Client: An arginine on one strand of my target, an AlpA family transcriptional regulator from Actinomycetota, meets all three CDR loops of my nanobody.

The target is: MAPQVELDDLLDAEQVAEVLGLSSRGAVSVYRRRYSDFPAPVLERSSGRCQLWARADVVAWGRSRQR

The starting nanobody is: QVQLVESGGGLVQAGGSLRLSCAVSGRISDIVLMGWFRQAPGKEREFVATILVDNSITLYADSVKGRFTISRDTAKNMVFLQMNSLKIEDTALYYCAVKVEGESIRPGKVSSMDYWGQGTQVTVSS

Backbone model:
Amino acid sequence: MAPQVELDDLLDAEQVAEVLGLSSRGAVSVYRRRYSDFPAPVLERSSGRCQLWARADVVAWGRSRQR
Amino acid sequence: QVQLVESGGGLVQAGGSLRLSCAVSGRISDIVLMGWFRQAPGKEREFVATILVDNSITLYADSVKGRFTISRDTAKNMVFLQMNSLKIEDTALYYCAVKVEGESIRPGKVSSMDYWGQGTQVTVSS
Repeated sequence: MAPQVELDDLLDAEQVAEVLGLSSRGAVSVYRRRYSDFPAPVLERSSGRCQLWARADVVAWGRSRQR
Repeated sequence: QVQLVESGGGLVQAGGSLRLSCAVSGRISDIVLMGWFRQAPGKEREFVATILVDNSITLYADSVKGRFTISRDTAKNMVFLQMNSLKIEDTALYYCAVKVEGESIRPGKVSSMDYWGQGTQVTVSS
């Protein structure tokens, strides 16, 4: 059976920025390059311009940075 | 450019089942997600189900969870919607839709979809 998620469980780059409190999707790219443990997208196309992340991965990463 | 053709609609009694098919042709390599939407008389077009092409992750509207299943046949470039336990409120014109690569990807949003089929009618009677 294919994995099933909720609509709110997938984030594009702008939504990732919102969750992490970053200024823009451009800052997401900076974070991804800067932090080797930044979560990988679950979907990535177009040389990194077409991306979706799992909300759980992004939230978990954001929490780990706070502590 | 992508062409989508739906089939499999019809008249069915409540509690019954139907399987919708969508044949996808054209520039398929750019497609990142495929889905089903529906429009009941007098209502706005609404999300039903979507599947991500690269990893087969699925998403469903709350109203159809546990009753509908989206799937693909990648070899034949087809998308299916298995609809079980049909209710009168499932009566609608059902559309196949796809999203091609882009920076903004919102799987359940009508406005996010790039190409649409002509629709197939599903009518559920009591």

Consultant: That is target Arg45. Numbering runs sequentially along each chain, not by an antibody scheme. The structures and binding changes we discuss are computed predictions, not observations.

Client: Binder Glu103, in CDR3, forms a salt bridge with target Arg25 and rests against Arg49. Does E103D strengthen the nanobody's hold?

Consultant: No, predicted binding gets weaker, and no reliable pose emerges. Aspartate keeps the charge but is shorter, so it may not reach those arginines well.

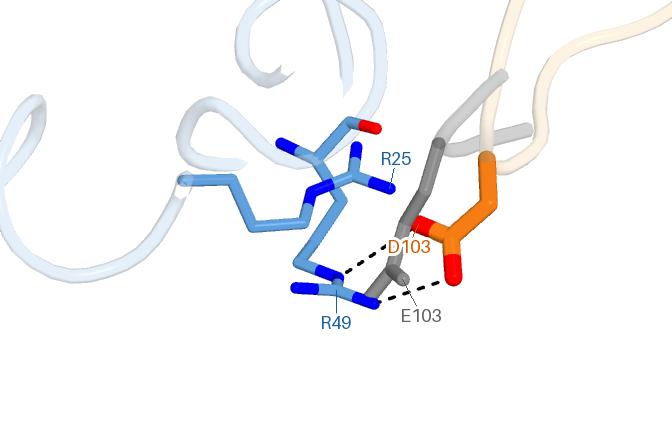
E103D beside target Arg25 and Arg49, with the old side chain gray, the new one orange and target residues blue. In every panel, a dashed line is a polar contact in that particular model; the text follows the consensus of the predictions, so the two can differ.

Client: Binder Leu52, in CDR2, nestles against the target's Leu10, Leu43 and Leu52. Would L52G help or hurt?

Consultant: Hurt, and badly, in the prediction. The variant has no dependable placement. Glycine has no side chain, so it probably leaves that hydrophobic patch uncovered.

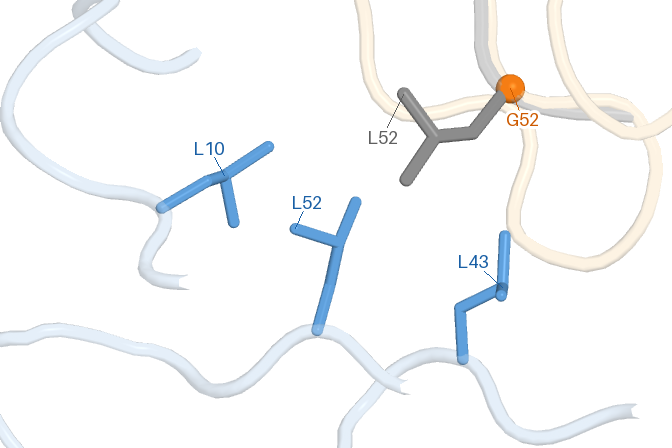
L52G laid onto the earlier pose, with target Leu10, Leu43 and Leu52.

Client: Binder Ser29 in CDR1 hydrogen-bonds through its backbone to target Arg45, and Pro107 in CDR3 grazes target Leu7 and Leu52. Are S29G and P107L, with L52S at the leucine patch, likely to strengthen binding?

Consultant: No, they are predicted to weaken it greatly, leaving the pose uncertain. Losing the binder's leucine again is a plausible cause, though the other replacements may contribute.

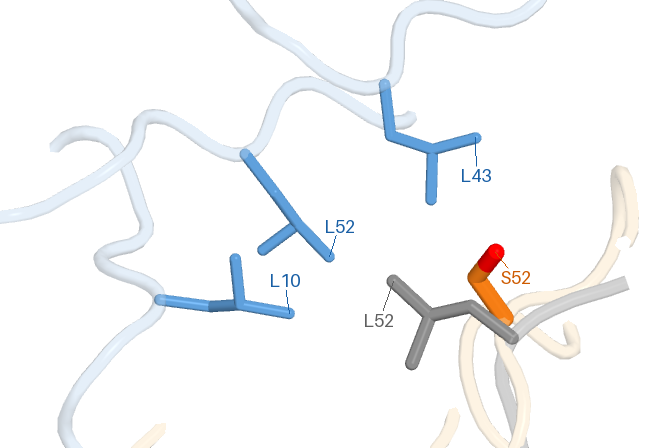
L52S with target Leu10, Leu43 and Leu52.

Client: How do I31E, N55I and G102W together change affinity? The backbone of binder Ile31 bonds to target Arg45, Asn55 bonds to the backbone of target Val42, and Gly102 brushes target Arg49 and Cys50.

Consultant: Predicted affinity falls steeply, with no clear docking. Isoleucine cannot make asparagine's side-chain hydrogen bond, and tryptophan may crowd CDR3, but the effects cannot be separated here.

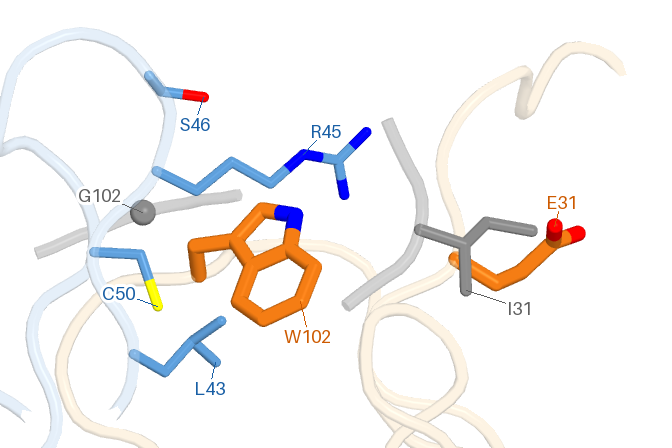
G102W and I31E with target Leu43, Arg45, Ser46 and Cys50.

Client: Binder Leu59 in CDR2 contacts target Val5, Leu7 and Leu10. Glu101 in CDR3 pairs with target Arg45, touches Cys50 and hydrogen-bonds to Ser46. Would you expect L59N and E101Q, plus P107I at the lightly touching proline, to help engagement?

Consultant: No, they are expected to hinder it severely. No convincing complex forms, perhaps because both a salt bridge and hydrophobic contact are sacrificed. The starting design remains the running best.

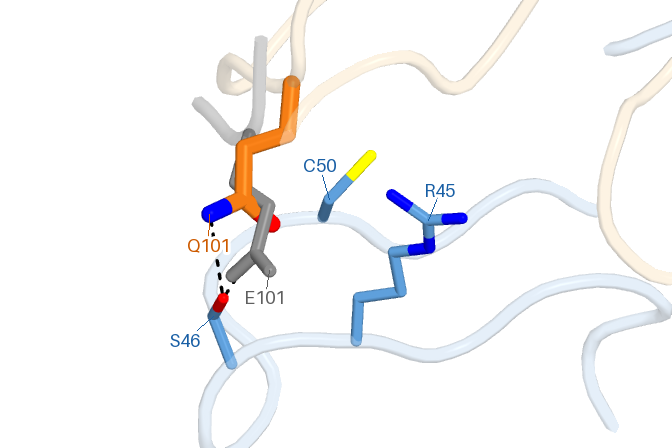
E101Q with target Arg45, Ser46 and Cys50.

Client: Back at binder Glu103, beside target Arg25 and Arg49, does E103Y strengthen the hold?

Consultant: Yes, it strengthens predicted binding and becomes the running best. Tyr103 gives up the salt bridge but lies against both arginines and gains a backbone-to-backbone hydrogen bond with Arg49. Binder Val32 also gains contact with target Cys50, and binder Asp54 with target Leu43. An aromatic ring offers arginines a broad surface, so fit may matter more than charge here.

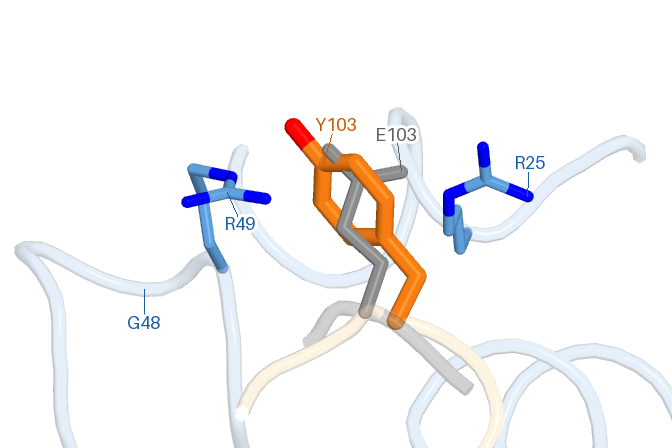
E103Y with target Arg25, Gly48 and Arg49.

Client: Binder Ser56 in CDR2 only skims target Ala2 and Pro3. Would S56G help or hurt?

Consultant: Neither, really, by the prediction, so it is not adopted here. Glycine skims the same residues, suggesting that the hydroxyl adds little.

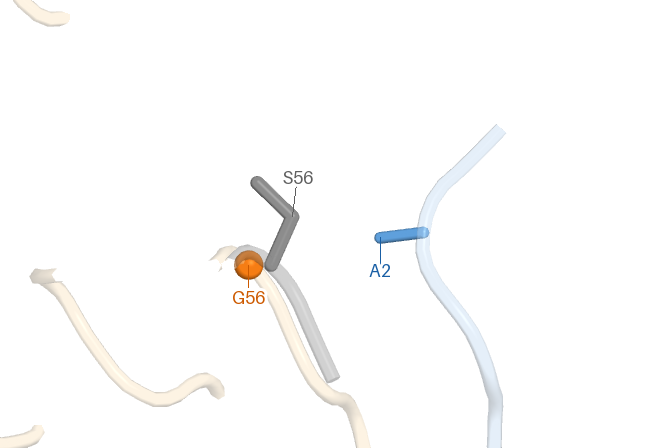
S56G with target Ala2.

Client: Binder Asp30 in CDR1 hardly reaches target Arg45. Is D30Q likely to strengthen binding?

Consultant: No, it is predicted to be about neutral, and Asp30 stays. Glutamine makes equally faint contact, so the charge here seems dispensable.

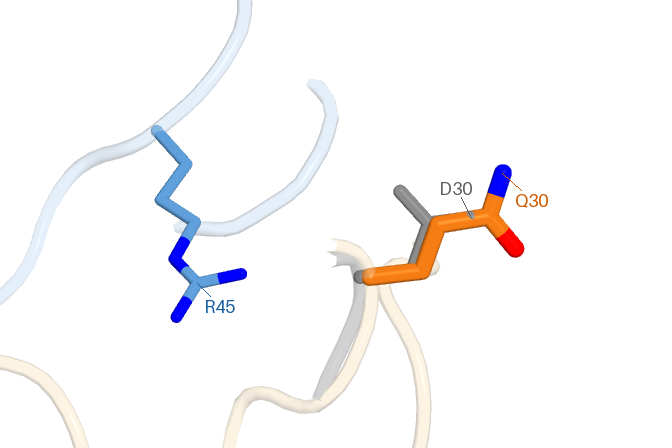
D30Q with target Arg45.

Client: Binder Asp54 in CDR2 leans on target Leu43 and salt-bridges Arg45, while Gly108 in CDR3 grazes target Leu7. How do D54Y and G108D, with D30F at that peripheral aspartate, change affinity?

Consultant: They lower computed affinity sharply, and the pose becomes unreliable. Losing the salt bridge could be responsible, as could placing a charge near a leucine.

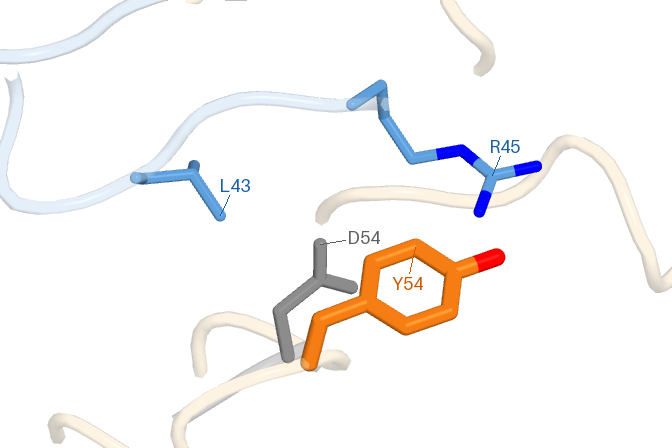
D54Y with target Leu43 and Arg45.

Client: Would you expect S29D, G102K and I105V to help engagement? Binder Ser29 has its backbone bond to target Arg45, and Gly102 only light contacts. Ile105 in CDR3 sits against target Cys50 and Leu52, its backbone bonding to Asp12.

Consultant: No, modelled engagement suffers greatly, with no trustworthy pose. Lysine may be unwelcome near target Arg49, and valine may underfill the isoleucine's space, but neither is tested alone.

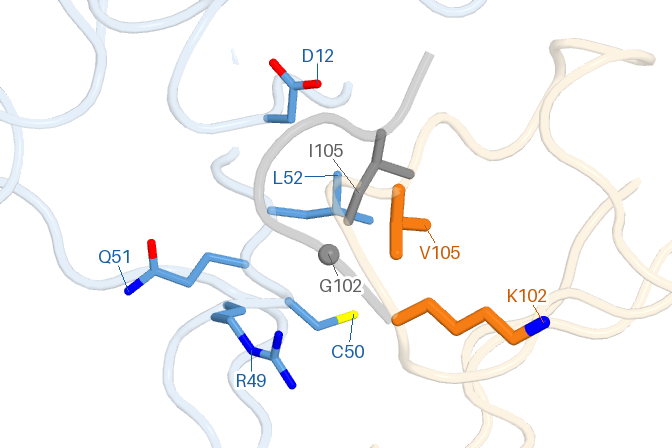
I105V and G102K with target Asp12, Arg49, Cys50, Gln51 and Leu52.

Client: Does D30W, at the binder aspartate on the fringe of target Arg45, strengthen the hold?

Consultant: No, predicted binding stays roughly where it is, and the running best is unchanged. Even tryptophan scarcely meets the arginine, so this side chain probably points away from the interface.

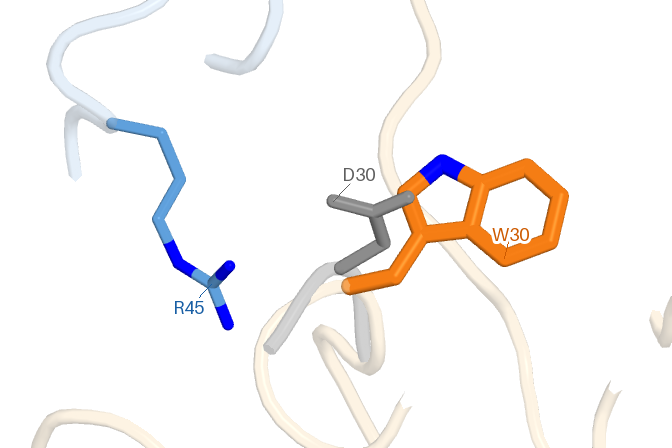
D30W with target Arg45.

Client: Binder Val53 brushes target Arg45. Thr58 pairs its backbone with target Pro3 and Val5, and its side chain bonds to Pro3's backbone. Would V53A and T58H, with Y103W at the tyrosine against target Arg25 and Arg49, help or hurt?

Consultant: Hurt, with a large predicted loss and no settled pose. Histidine might disturb the backbone pairing, or tryptophan might be too bulky for the tyrosine's place. This variant cannot tell us which.

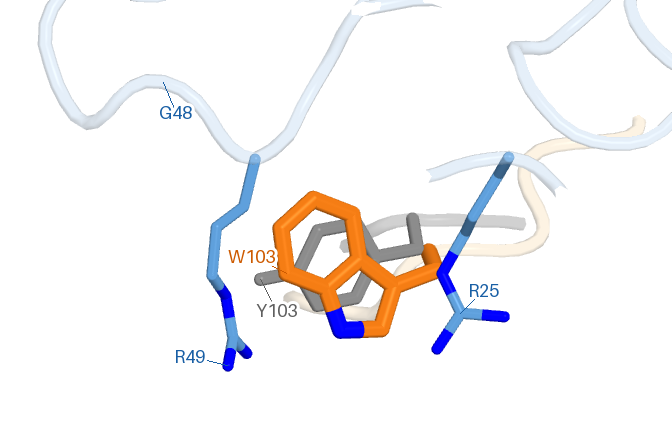
Y103W with target Arg25, Gly48 and Arg49.

Client: Binder Ile57 in CDR2 rests on target Pro3 and Val5. Is I57Q likely to strengthen binding?

Consultant: No, predicted binding is far weaker, and the nanobody cannot be placed with confidence. A polar amide probably suits these nonpolar neighbours much less than a branched hydrocarbon does.

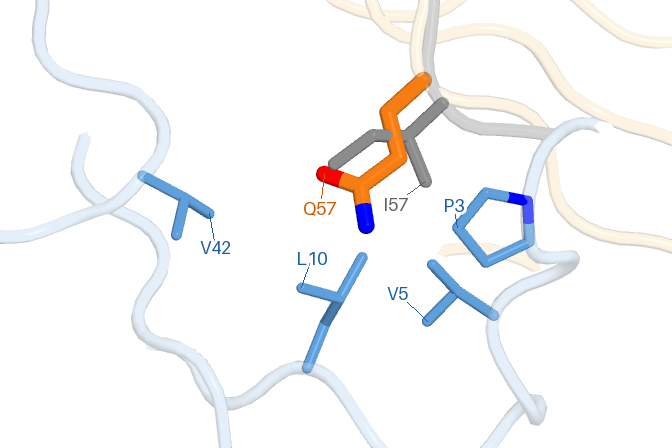
I57Q with target Pro3, Val5, Leu10 and Val42.

Client: Binder Met113 in CDR3 makes no lasting contact with the target. How does M113Y change affinity?

Consultant: It raises predicted affinity and joins E103Y in the running best. Tyr113 makes no lasting contact either, so the contacts do not explain the gain. It might support the loop's shape.

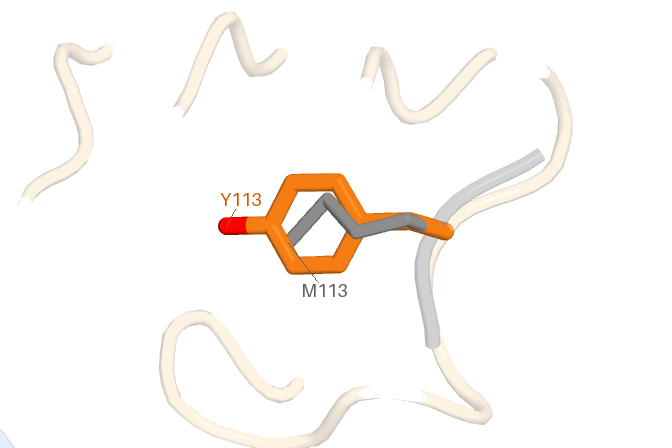
M113Y, with no target residue near enough to draw.

Client: Binder Glu101 now hydrogen-bonds to target Ser47, still pairing with Arg45 and touching Cys50. Val53 grazes target Arg45, and Pro107 target Leu7. Would you expect V53E, E101Q and P107L to help engagement?

Consultant: No, they are expected to hinder it greatly, and no reliable complex appears. Neutralizing Glu101 is again a suspect, but both variants carrying E101Q also replace Pro107, whose rigidity may shape CDR3.

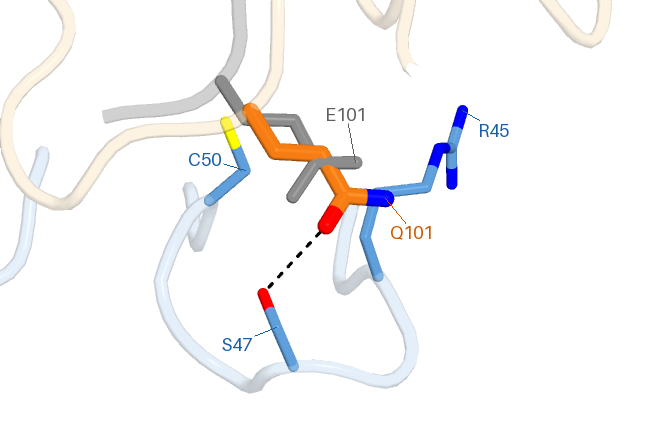
E101Q with target Arg45, Ser47 and Cys50.

Client: Do S56G, L59A and V100G together strengthen the hold? Binder Ser56 skims target Ala2 and Pro3, Leu59 contacts target Val5, Leu7 and Leu10, and Val100 in CDR3 has no consistent contact.

Consultant: Yes, predicted binding strengthens, and all three enter the running best. Ala59 keeps target Val5 and Leu7 but loses Leu10, and binder Thr58 loses its side-chain bond to target Pro3. Binder Gly56 still only skims the target, and Gly100 has no consistent contact. These contacts do not account for the gain, though smaller residues may let the loops settle better. S56G alone is about neutral, and the other two are not isolated.

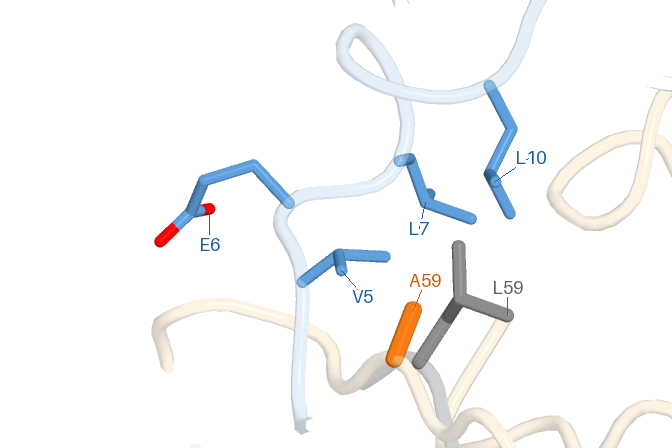
L59A with target Val5, Glu6, Leu7 and Leu10.

Client: Binder Gly102 now shares a backbone hydrogen bond with target Arg49. Would G102W alone help or hurt?

Consultant: Hurt, by a large predicted margin. Trp102 loses that bond and merely brushes target Ser46 and Arg49. Binder Ile105 gains contact with target Leu43, and Pro107 with target Leu52. However, binder Asp54 no longer nestles against target Leu43 and Arg45, and Glu101 loses its bond to target Ser47. The bulky ring probably shifts the loop and disturbs its neighbours.

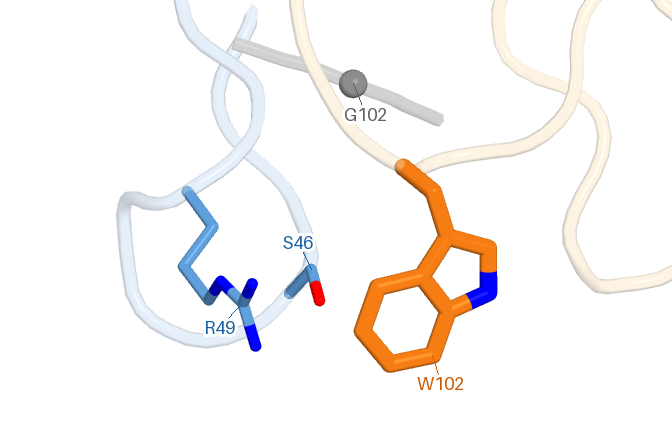
G102W with target Ser46 and Arg49.

Client: Which design is best overall?

Consultant: The one carrying S56G, L59A, V100G, E103Y and M113Y. It is predicted to bind far better than the start, with a confidently modelled interface.

Its sequence is: QVQLVESGGGLVQAGGSLRLSCAVSGRISDIVLMGWFRQAPGKEREFVATILVDNGITAYADSVKGRFTISRDTAKNMVFLQMNSLKIEDTALYYCAVKGEGYSIRPGKVSSYDYWGQGTQVTVSS

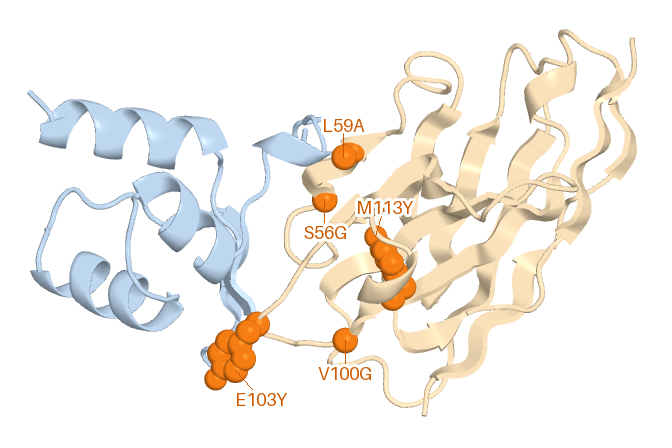
The final complex, with the target pale blue, the binder pale orange and side chains that differ from the start as orange spheres.

Client: What does this target want from a binder?

Consultant: The predictions favor surrounding target Arg45 with acidic side chains at binder positions 54 and 101, plus backbone hydrogen bonds from 29 and 31. They favor hydrophobic cover too: binder Leu52 on target Leu43 and Leu52, Ile57 on target Pro3, Val5 and Val42, and Ile105 on target Cys50 and Leu52. Binder Thr58 pairs with the backbone of the target's N-terminal segment, and binder Arg106 forms a salt bridge with target Asp12.

Near target Arg49, they favor glycine at binder position 102 and tyrosine at 103, both bonding through the backbone. The preferences at 52, 57, 102 and 103 are best supported, since single replacements test them. Away from the interface, tyrosine is favored at 113, while small residues at 56, 59 and 100 help as a set, and position 30 tolerates quite different side chains.

They argue against stripping the binder's side chain at 52, making 57 polar, adding bulk at 102 or shortening 103 to aspartate. Removing the acids at 54 or 101, or the proline at 107, also looks risky, though that evidence comes only from combined replacements.